# Antibody Fv swaps against a Ralstonia ester cyclase

The Fv covers a surface of the Ralstonia ester cyclase protein that combines an arginine-bearing helix near the N-terminus, a neighboring loop with hydrophobic side chains, and a strand near the C-terminus.

Target: MTFRTDRYRTFPAFPGFSFQIERMVAEGDQVAAYLVFDGEHKSGVIDGIAPAGKRLRFSLLMLLTISDGKIIEKRAHFDRMDIHRQLSGEP

Starting design: VH: QVQLQQWGAGLLKPSETLSLTCGVYGESISYYIWSWVRQPPGKRLEWIGEILNDGTTNYHPSLKSRVTISLDMSKNQFSLNLTSVTAADTAVYFCARFKDIFTGGLDPWGQGTLVTVSS VL: DIQMTQSPSFVSASVGDRVTITCRASQGDDLGFAWYQQKPGKAPKLVIYAADTLQSGVPSRFSGSGSGTEFTLTISSLQPEDFATYYCQHSFDTISFGQGTKLEIK

A model of the two together, with the target as the first chain:
Amino acid sequence: MTFRTDRYRTFPAFPGFSFQIERMVAEGDQVAAYLVFDGEHKSGVIDGIAPAGKRLRFSLLMLLTISDGKIIEKRAHFDRMDIHRQLSGEP
Amino acid sequence: QVQLQQWGAGLLKPSETLSLTCGVYGESISYYIWSWVRQPPGKRLEWIGEILNDGTTNYHPSLKSRVTISLDMSKNQFSLNLTSVTAADTAVYFCARFKDIFTGGLDPWGQGTLVTVSS
Amino acid sequence: DIQMTQSPSFVSASVGDRVTITCRASQGDDLGFAWYQQKPGKAPKLVIYAADTLQSGVPSRFSGSGSGTEFTLTISSLQPEDFATYYCQHSFDTISFGQGTKLEIK
Repeated sequence: MTFRTDRYRTFPAFPGFSFQIERMVAEGDQVAAYLVFDGEHKSGVIDGIAPAGKRLRFSLLMLLTISDGKIIEKRAHFDRMDIHRQLSGEP
Repeated sequence: QVQLQQWGAGLLKPSETLSLTCGVYGESISYYIWSWVRQPPGKRLEWIGEILNDGTTNYHPSLKSRVTISLDMSKNQFSLNLTSVTAADTAVYFCARFKDIFTGGLDPWGQGTLVTVSS
Repeated sequence: DIQMTQSPSFVSASVGDRVTITCRASQGDDLGFAWYQQKPGKAPKLVIYAADTLQSGVPSRFSGSGSGTEFTLTISSLQPEDFATYYCQHSFDTISFGQGTKLEIK
């Protein structure tokens, strides 16, 4: 499991955030992980939006390809517009 | 508009410490992540490291033992120190703003400072 | 580390031409991919971020696409001011730059 806990750029913007794998499936050399991010926007500008303490909760699907015990490809799918709406407060 | 202006000494001898400062104008330094990038003559851009608004730093592993990036909130500036320089550290050094933690990208950039390390 | 290889390294083209520059990553990761334009003696200028999003103030003749290990920058109708060196960057998990593509007027 590759958990993006080494995503240092996210920590200061969302102190105490969680990023949990809720479901994982594997087939051959590929792993699909369904993750949920949950945090509060307390610092840093995101997509032009200044921190206003808004809660951000979004899901992310990550497809990993594994070779010789190493991740050789990552593909992440998430909704950037949804993140923008949550942080800005706009519909 | 955010603008970056950089300064520091451009001619060094081997073993000296490279020291550059980047001033941030038009925006608070506390809103973004700030980076240093260098470009050796005729070669590709090379990321050196970054500093986050809480003082956290991340450095390229090849430079980690020699590099320090610092913030000065009162002056709205950030700086680069690179110790024990050699001719291999000759490059144009740029400061830059990391645009967004979800999208990446560096914009804007400082004007660049040529640092030459004599042989 | 992710190695970034641009192709071609050099393009000679005329005003009005369509130009495509490709960047290949040794490992796939489509987060945080960017393209920069750099003219001699100047700092790089951000053109595309997030693989396909046009930076504000950049003309619409520039576009980006790609995912996984292969990304492209396209200039649909080359203008005189577009002659420069272009760099790709994997800028999110691993910060690596391509070796550059020099685009010159024919």

All structures are computed, and each effect on binding comes from a calculated interface score rather than an experiment. Numbering is sequential along each chain. Binder residues carry VH or VL, and all others are the target's.

## 1. CDR-H3, CDR-L1 and CDR-L3

VH Asp100 to Val, VL Gly28 to Pro and VL Asp93 to Glu together score below the start. No reliable pose emerges. Originally, VH Asp100 hydrogen-bonds to the Asp47 backbone, VL Gly28 pairs backbones with Ile72 and Lys74, and VL Asp93 forms a salt bridge with Lys74. Proline lacks an amide hydrogen and may disrupt the pairing.

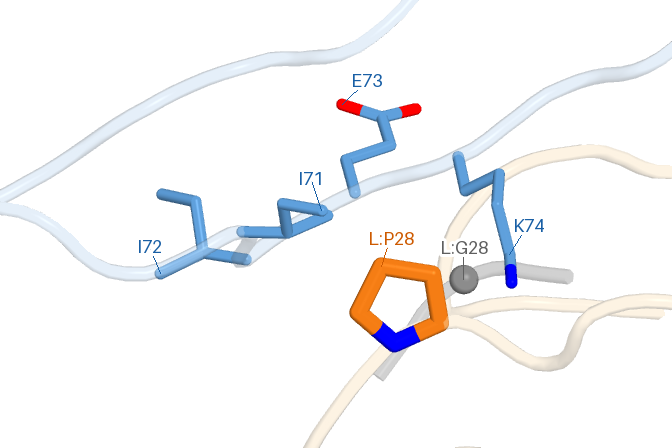
VL Gly28 to Pro near Ile72 and Lys74, with the old side chain gray, the new one orange and target residues blue. These views use one predicted model apiece and draw its polar contacts as dashes; the discussion ignores those that don't recur across predictions.

## 2. CDR-L1

VL Leu31 to Phe scores about level with the start. The ring keeps leucine's packing on Ala76 and Phe78 and adds Leu60, but VL Gly28 loses its bond to Ile72, among other losses that may offset the gain.

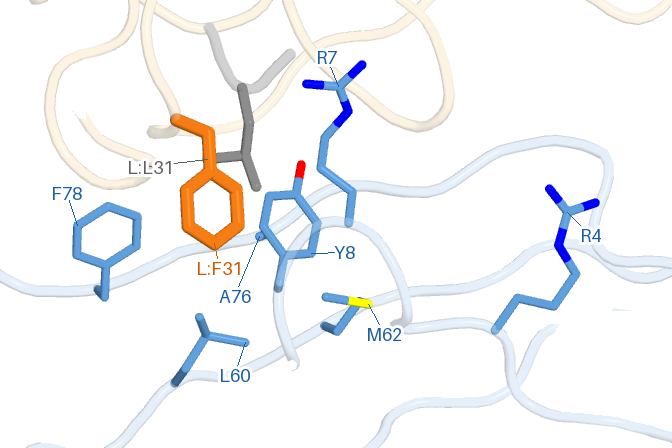
VL Leu31 to Phe near Leu60, Ala76 and Phe78.

## 3. CDR-H2 and CDR-H3

With VH Leu52 to Val, VH Asp100 to Thr and VH Phe102 to Tyr, the design scores below the start. Its placement is uncertain. VH Leu52 originally rests on Pro12, and VH Phe102 lies among Phe14, Ile46, Leu56 and Phe58, where a hydroxyl might be unwelcome.

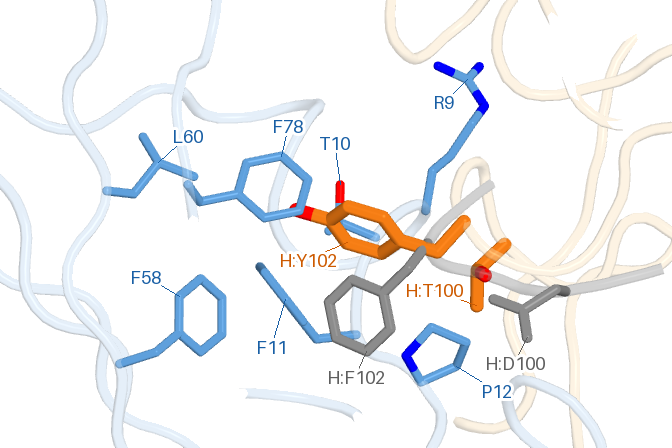
VH Phe102 to Tyr and VH Asp100 to Thr, with Phe58, Leu60 and Phe78.

## 4. CDR-H3 and CDR-L1

VH Asp100 to Glu, VH Phe102 to Lys and VL Gly28 to Tyr score below the start. The model finds no dependable arrangement. Putting a charge in the hydrophobic cluster or crowding the backbone pairing could each be responsible.

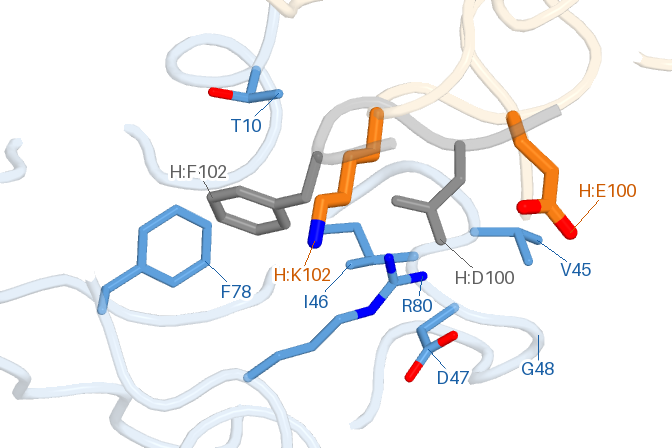
VH Phe102 to Lys and VH Asp100 to Glu, with Ile46, Asp47 and Phe78.

## 5. CDR-H2, CDR-L1 and CDR-L3

Combining VH Glu50 to Ala, VL Leu31 to Trp and VL Ile95 to Pro leaves the score essentially unchanged. Alanine gives up a hydrogen bond to Tyr8 and a salt bridge with Arg9, and proline loses a faint Arg9 contact. The Fv shifts, and tryptophan trades Ala76 and Phe78 for Phe14. New VH Asp100 contacts with Val45, Asp47 and Gly48 may compensate.

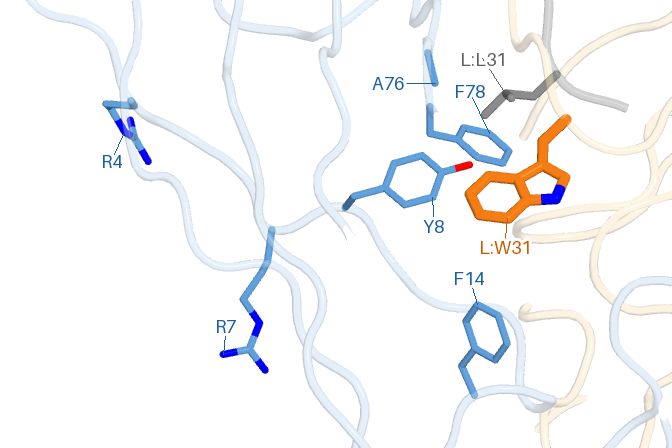
VL Leu31 to Trp near Phe14, Ala76 and Phe78.

## 6. CDR-L1 and CDR-L3

VL Asp29 to Phe, VL Ser91 to Asp and VL Phe92 to Arg score above the start, making this the best design so far. VL Asp91 hydrogen-bonds through its backbone to Arg9, which serine only grazed. VL Phe29 gives up the Lys74 salt bridge, and both it and VL Arg92 merely brush the target's N-terminal region. The pose moves, easing the like-charge approach of VH Asp100 to Asp47. Either that or the Arg9 bond may help.

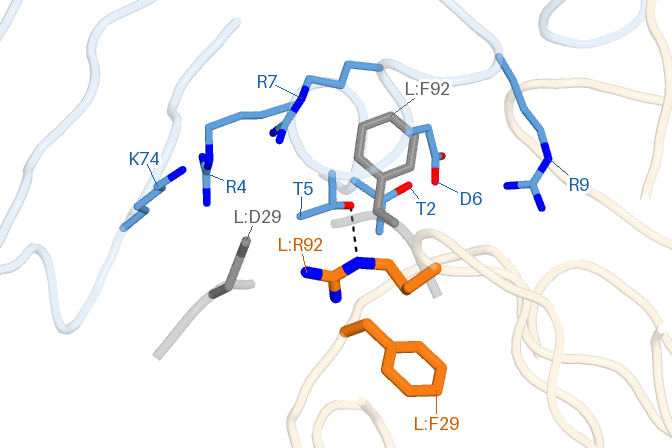
VL Phe92 to Arg and VL Asp29 to Phe, with Thr2, Thr5, Asp6 and Lys74.

## 7. CDR-H1, CDR-H2 and CDR-H3

VH Ser30 to Gly, VH Thr56 to Ala and VH Thr103 to Ser score below the best design so far. Light contacts disappear, respectively with Gly44, with Tyr8 and Pro12, and with Asp47 and Arg80, and the Fv moves. Such marginal contacts hardly explain the drop.

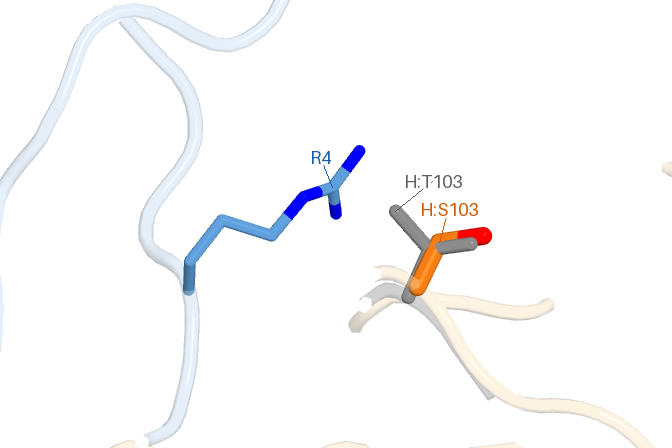
VH Thr103 to Ser with Arg4, the old binder laid onto the new pose.

## 8. CDR-H1, CDR-H2 and CDR-H3

The score holds steady with VH Ser30 to Pro, VH Asn53 to Gly and VH Phe98 to Asp. Proline still skims Gly44, while glycine loses a hydrogen bond to Ser43. VH Asp98 exchanges packing on Arg9 for a salt bridge with Arg4, which also bonds to the CDR-H3 backbone. VL Asp91 loses its Arg9 bond, so gains and losses seem to cancel.

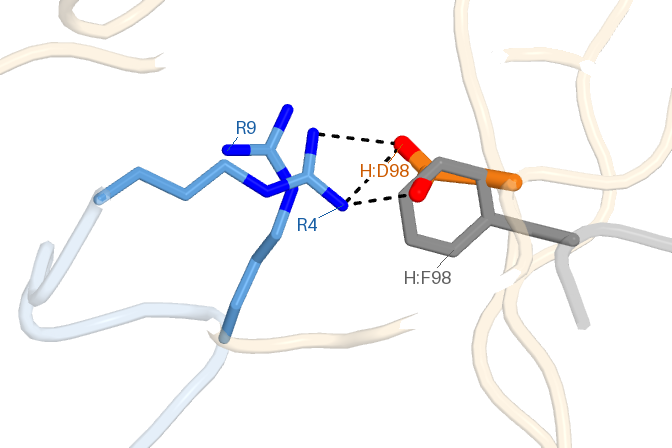
VH Phe98 to Asp with Arg4 and Arg9.

## 9. CDR-H3

VH Gly104 to Tyr scores above the best design so far and replaces it. Glycine had no lasting contact, and tyrosine only grazes Asp6 and Arg9. The benefit is probably indirect: in the shifted pose, VH Tyr31 packs on Val45, VH Leu52 on Tyr8 and VH Ile101 on Phe14, although VH Asp100 loses several contacts.

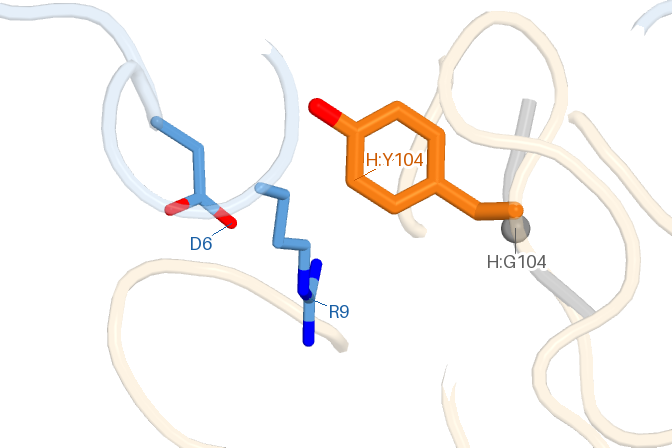
VH Gly104 to Tyr with Asp6 and Arg9, the old binder laid onto the new pose.

## 10. CDR-H2 and CDR-L3

VH Asn53 to Phe, VL Arg92 to Phe and VL Ile95 to Leu score on a par with the trial 9 design. VH Phe53 replaces the Ser43 hydrogen bond with packing on Pro12, Ala13, Ser43 and Gly44. VL Phe92 loses arginine's bond to the Ile71 backbone but removes a positive charge beside Lys74, plausibly an even trade. VL Leu95 stays at the fringe of Arg9.

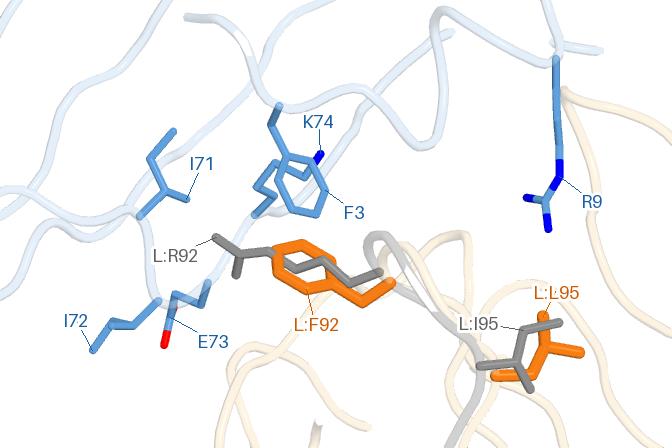
VL Arg92 to Phe and VL Ile95 to Leu, with Arg9, Ile71 and Lys74.

## 11. CDR-L1

VL Leu31 to Thr scores below the best design so far. Packing on Ala76 and Phe78 vanishes, and neighboring VL Asp30 lets go of Lys74, Arg75 and Ala76. A larger hydrophobic side chain appears to hold this loop against the strand.

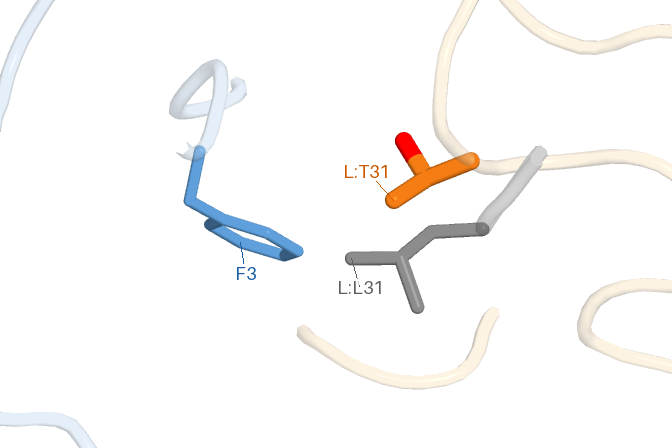
VL Leu31 to Thr with Phe3, the old binder laid onto the new pose.

## 12. CDR-H2 and CDR-H3

With VH Leu52 to Ile, VH Phe98 to Ile and VH Phe102 to Val, the design scores far below the best design so far. As the pose shifts, VH Ile52 keeps Pro12 but loses Tyr8 and Arg9, and VH Ile98 scarcely reaches Arg9. Of the hydrophobic cluster, VH Val102 retains only Ile46. Reduced packing at both sites is a likely cause.

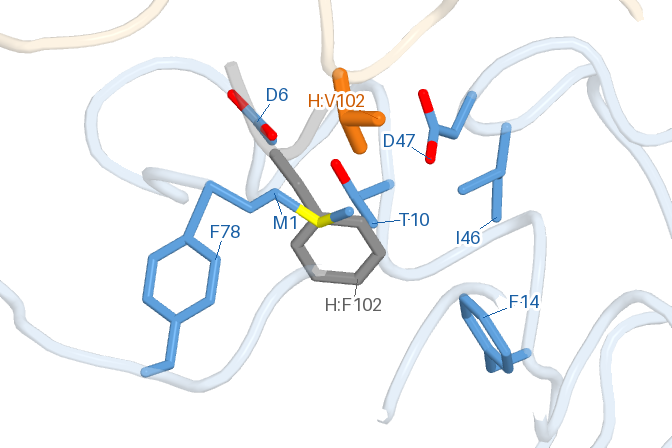
VH Phe102 to Val near Phe14, Ile46 and Phe78.

## 13. CDR-H2 and CDR-H3

VH Asn53 to Ser, VH Asn58 to Tyr and VH Ile101 to Asp score far below the trial 9 design. No convincing complex is predicted. The asparagines had hydrogen-bonded to Ser43 and Tyr8, respectively. VH Ile101 had nestled against Arg9, Thr10, Phe14 and Ile46, where burying a carboxylate could be costly.

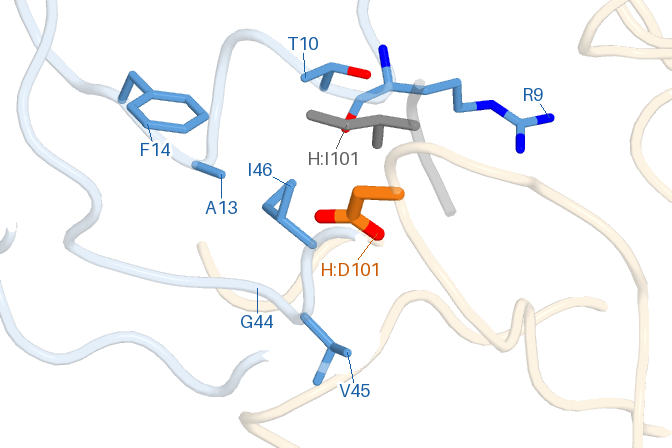
VH Ile101 to Asp among Arg9, Thr10, Phe14 and Ile46.

## 14. CDR-H2, CDR-H3 and CDR-L1

Together, VH Leu52 to Val, VH Ile101 to Val and VL Gly28 to Gln score below the best design so far. VH Val52 loses Arg9, VH Val101 loses Thr10 and Phe14, and VL Gln28 no longer pairs with the strand. The shifted pose also pulls VH Phe102 off Phe14, Leu56 and Phe58. Any of these losses could matter.

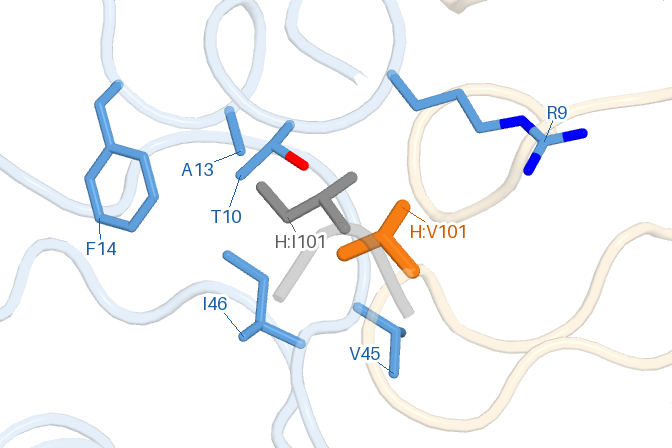
VH Ile101 to Val among Arg9, Thr10, Phe14 and Ile46.

## 15. CDR-H1

VH Ile33 to Tyr scores far below the best design so far. Tyrosine keeps the packing on Arg9 and adds a hydrogen bond to its backbone. However, the Fv moves, and VH Ile101 and VH Phe102 both lose Phe14, suggesting that the ring's bulk displaces more valuable contacts.

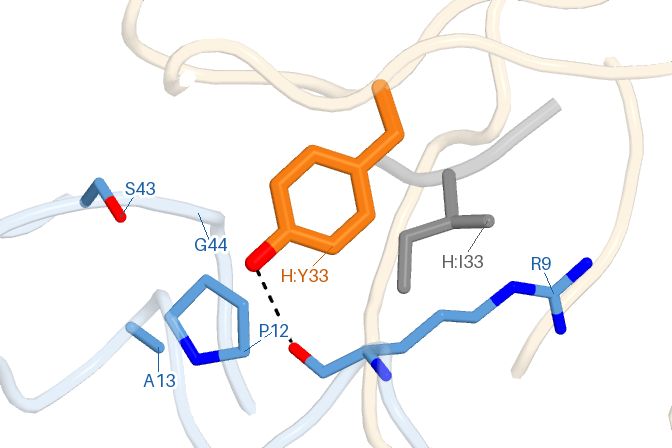
VH Ile33 to Tyr near Arg9 and Pro12.

## 16. CDR-L1 and CDR-L3

VL Phe29 to Asp, VL Leu31 to Phe and VL Asp91 to Ser score far below the trial 9 design. The pose is unresolved. Beforehand, VL Phe29 packs on Lys74 and VL Asp91 forms a salt bridge with Arg9. Since VL Phe31 was neutral in trial 2, the two reversions are likelier causes, though the background differs.

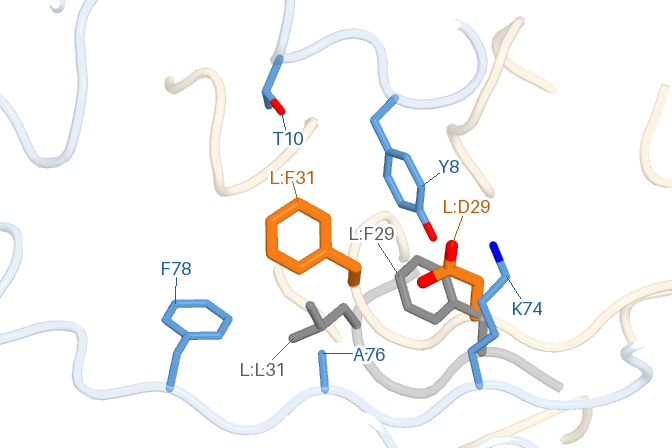
VL Leu31 to Phe and VL Phe29 to Asp, with Lys74, Ala76 and Phe78.

## 17. CDR-H2, CDR-H3 and CDR-L1

VH Leu52 to Asn, VH Phe102 to Ile and VL Asp30 to Asn score above the best design so far and are kept. VH Asn52 still touches Pro12, and replaces packing on Tyr8 and Arg9 with hydrogen bonds to their backbones. VH Ile102 keeps Ile46 and Phe78, trading Phe14, Leu56 and Phe58 for Asp47 and Ile83. VL Asn30 preserves aspartate's contacts. The new bonds may help, but no swap is isolated.

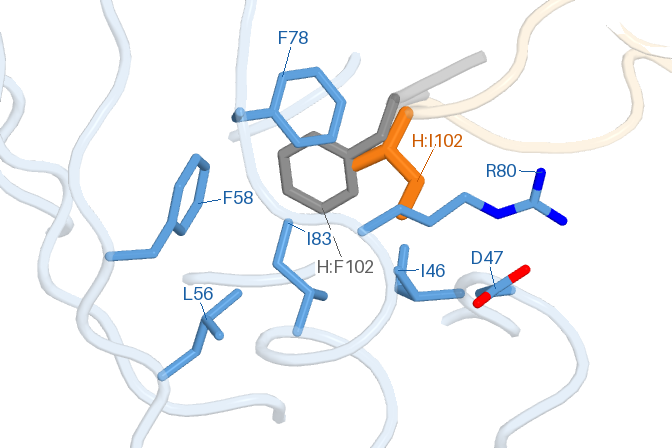
VH Phe102 to Ile among Ile46, Asp47, Phe78 and Ile83.

## What the target wants

The best design overall carries the swaps from trials 6, 9 and 17. It scores far above the start and has a confidently predicted interface.

Final design: VH: QVQLQQWGAGLLKPSETLSLTCGVYGESISYYIWSWVRQPPGKRLEWIGEINNDGTTNYHPSLKSRVTISLDMSKNQFSLNLTSVTAADTAVYFCARFKDIITYGLDPWGQGTLVTVSS VL: DIQMTQSPSFVSASVGDRVTITCRASQGFNLGFAWYQQKPGKAPKLVIYAADTLQSGVPSRFSGSGSGTEFTLTISSLQPEDFATYYCQHDRDTISFGQGTKLEIK

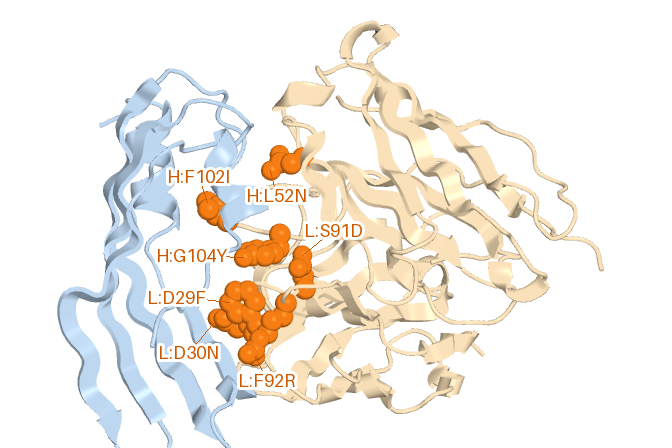
The final complex, with the target pale blue, the binder pale orange and side chains that differ from the start as orange spheres.

The predictions favor surrounding Arg9 with compact packing from VH Ile33, acids at VH 50 and VL 91, and backbone hydrogen bonds from VH Asn52, although the VH 50 acid was dispensable in one combination. Around Phe14, Ile46 and Phe78, they favor hydrophobic residues: isoleucine at VH 101, and isoleucine or phenylalanine at VH 102. Tyrosine at VH 104 appears to help indirectly. Along the Ile72 to Ala76 strand, they favor backbone pairing through VL Gly28 and VL Asn30, supported by leucine or phenylalanine at VL 31.

The clearest things to avoid are tyrosine at VH 33 and threonine at VL 31. Valine or a charge at VH 101 or VH 102, and replacements of VL Gly28 or VH Asp100, also accompany lower scores, though only in combination with other swaps.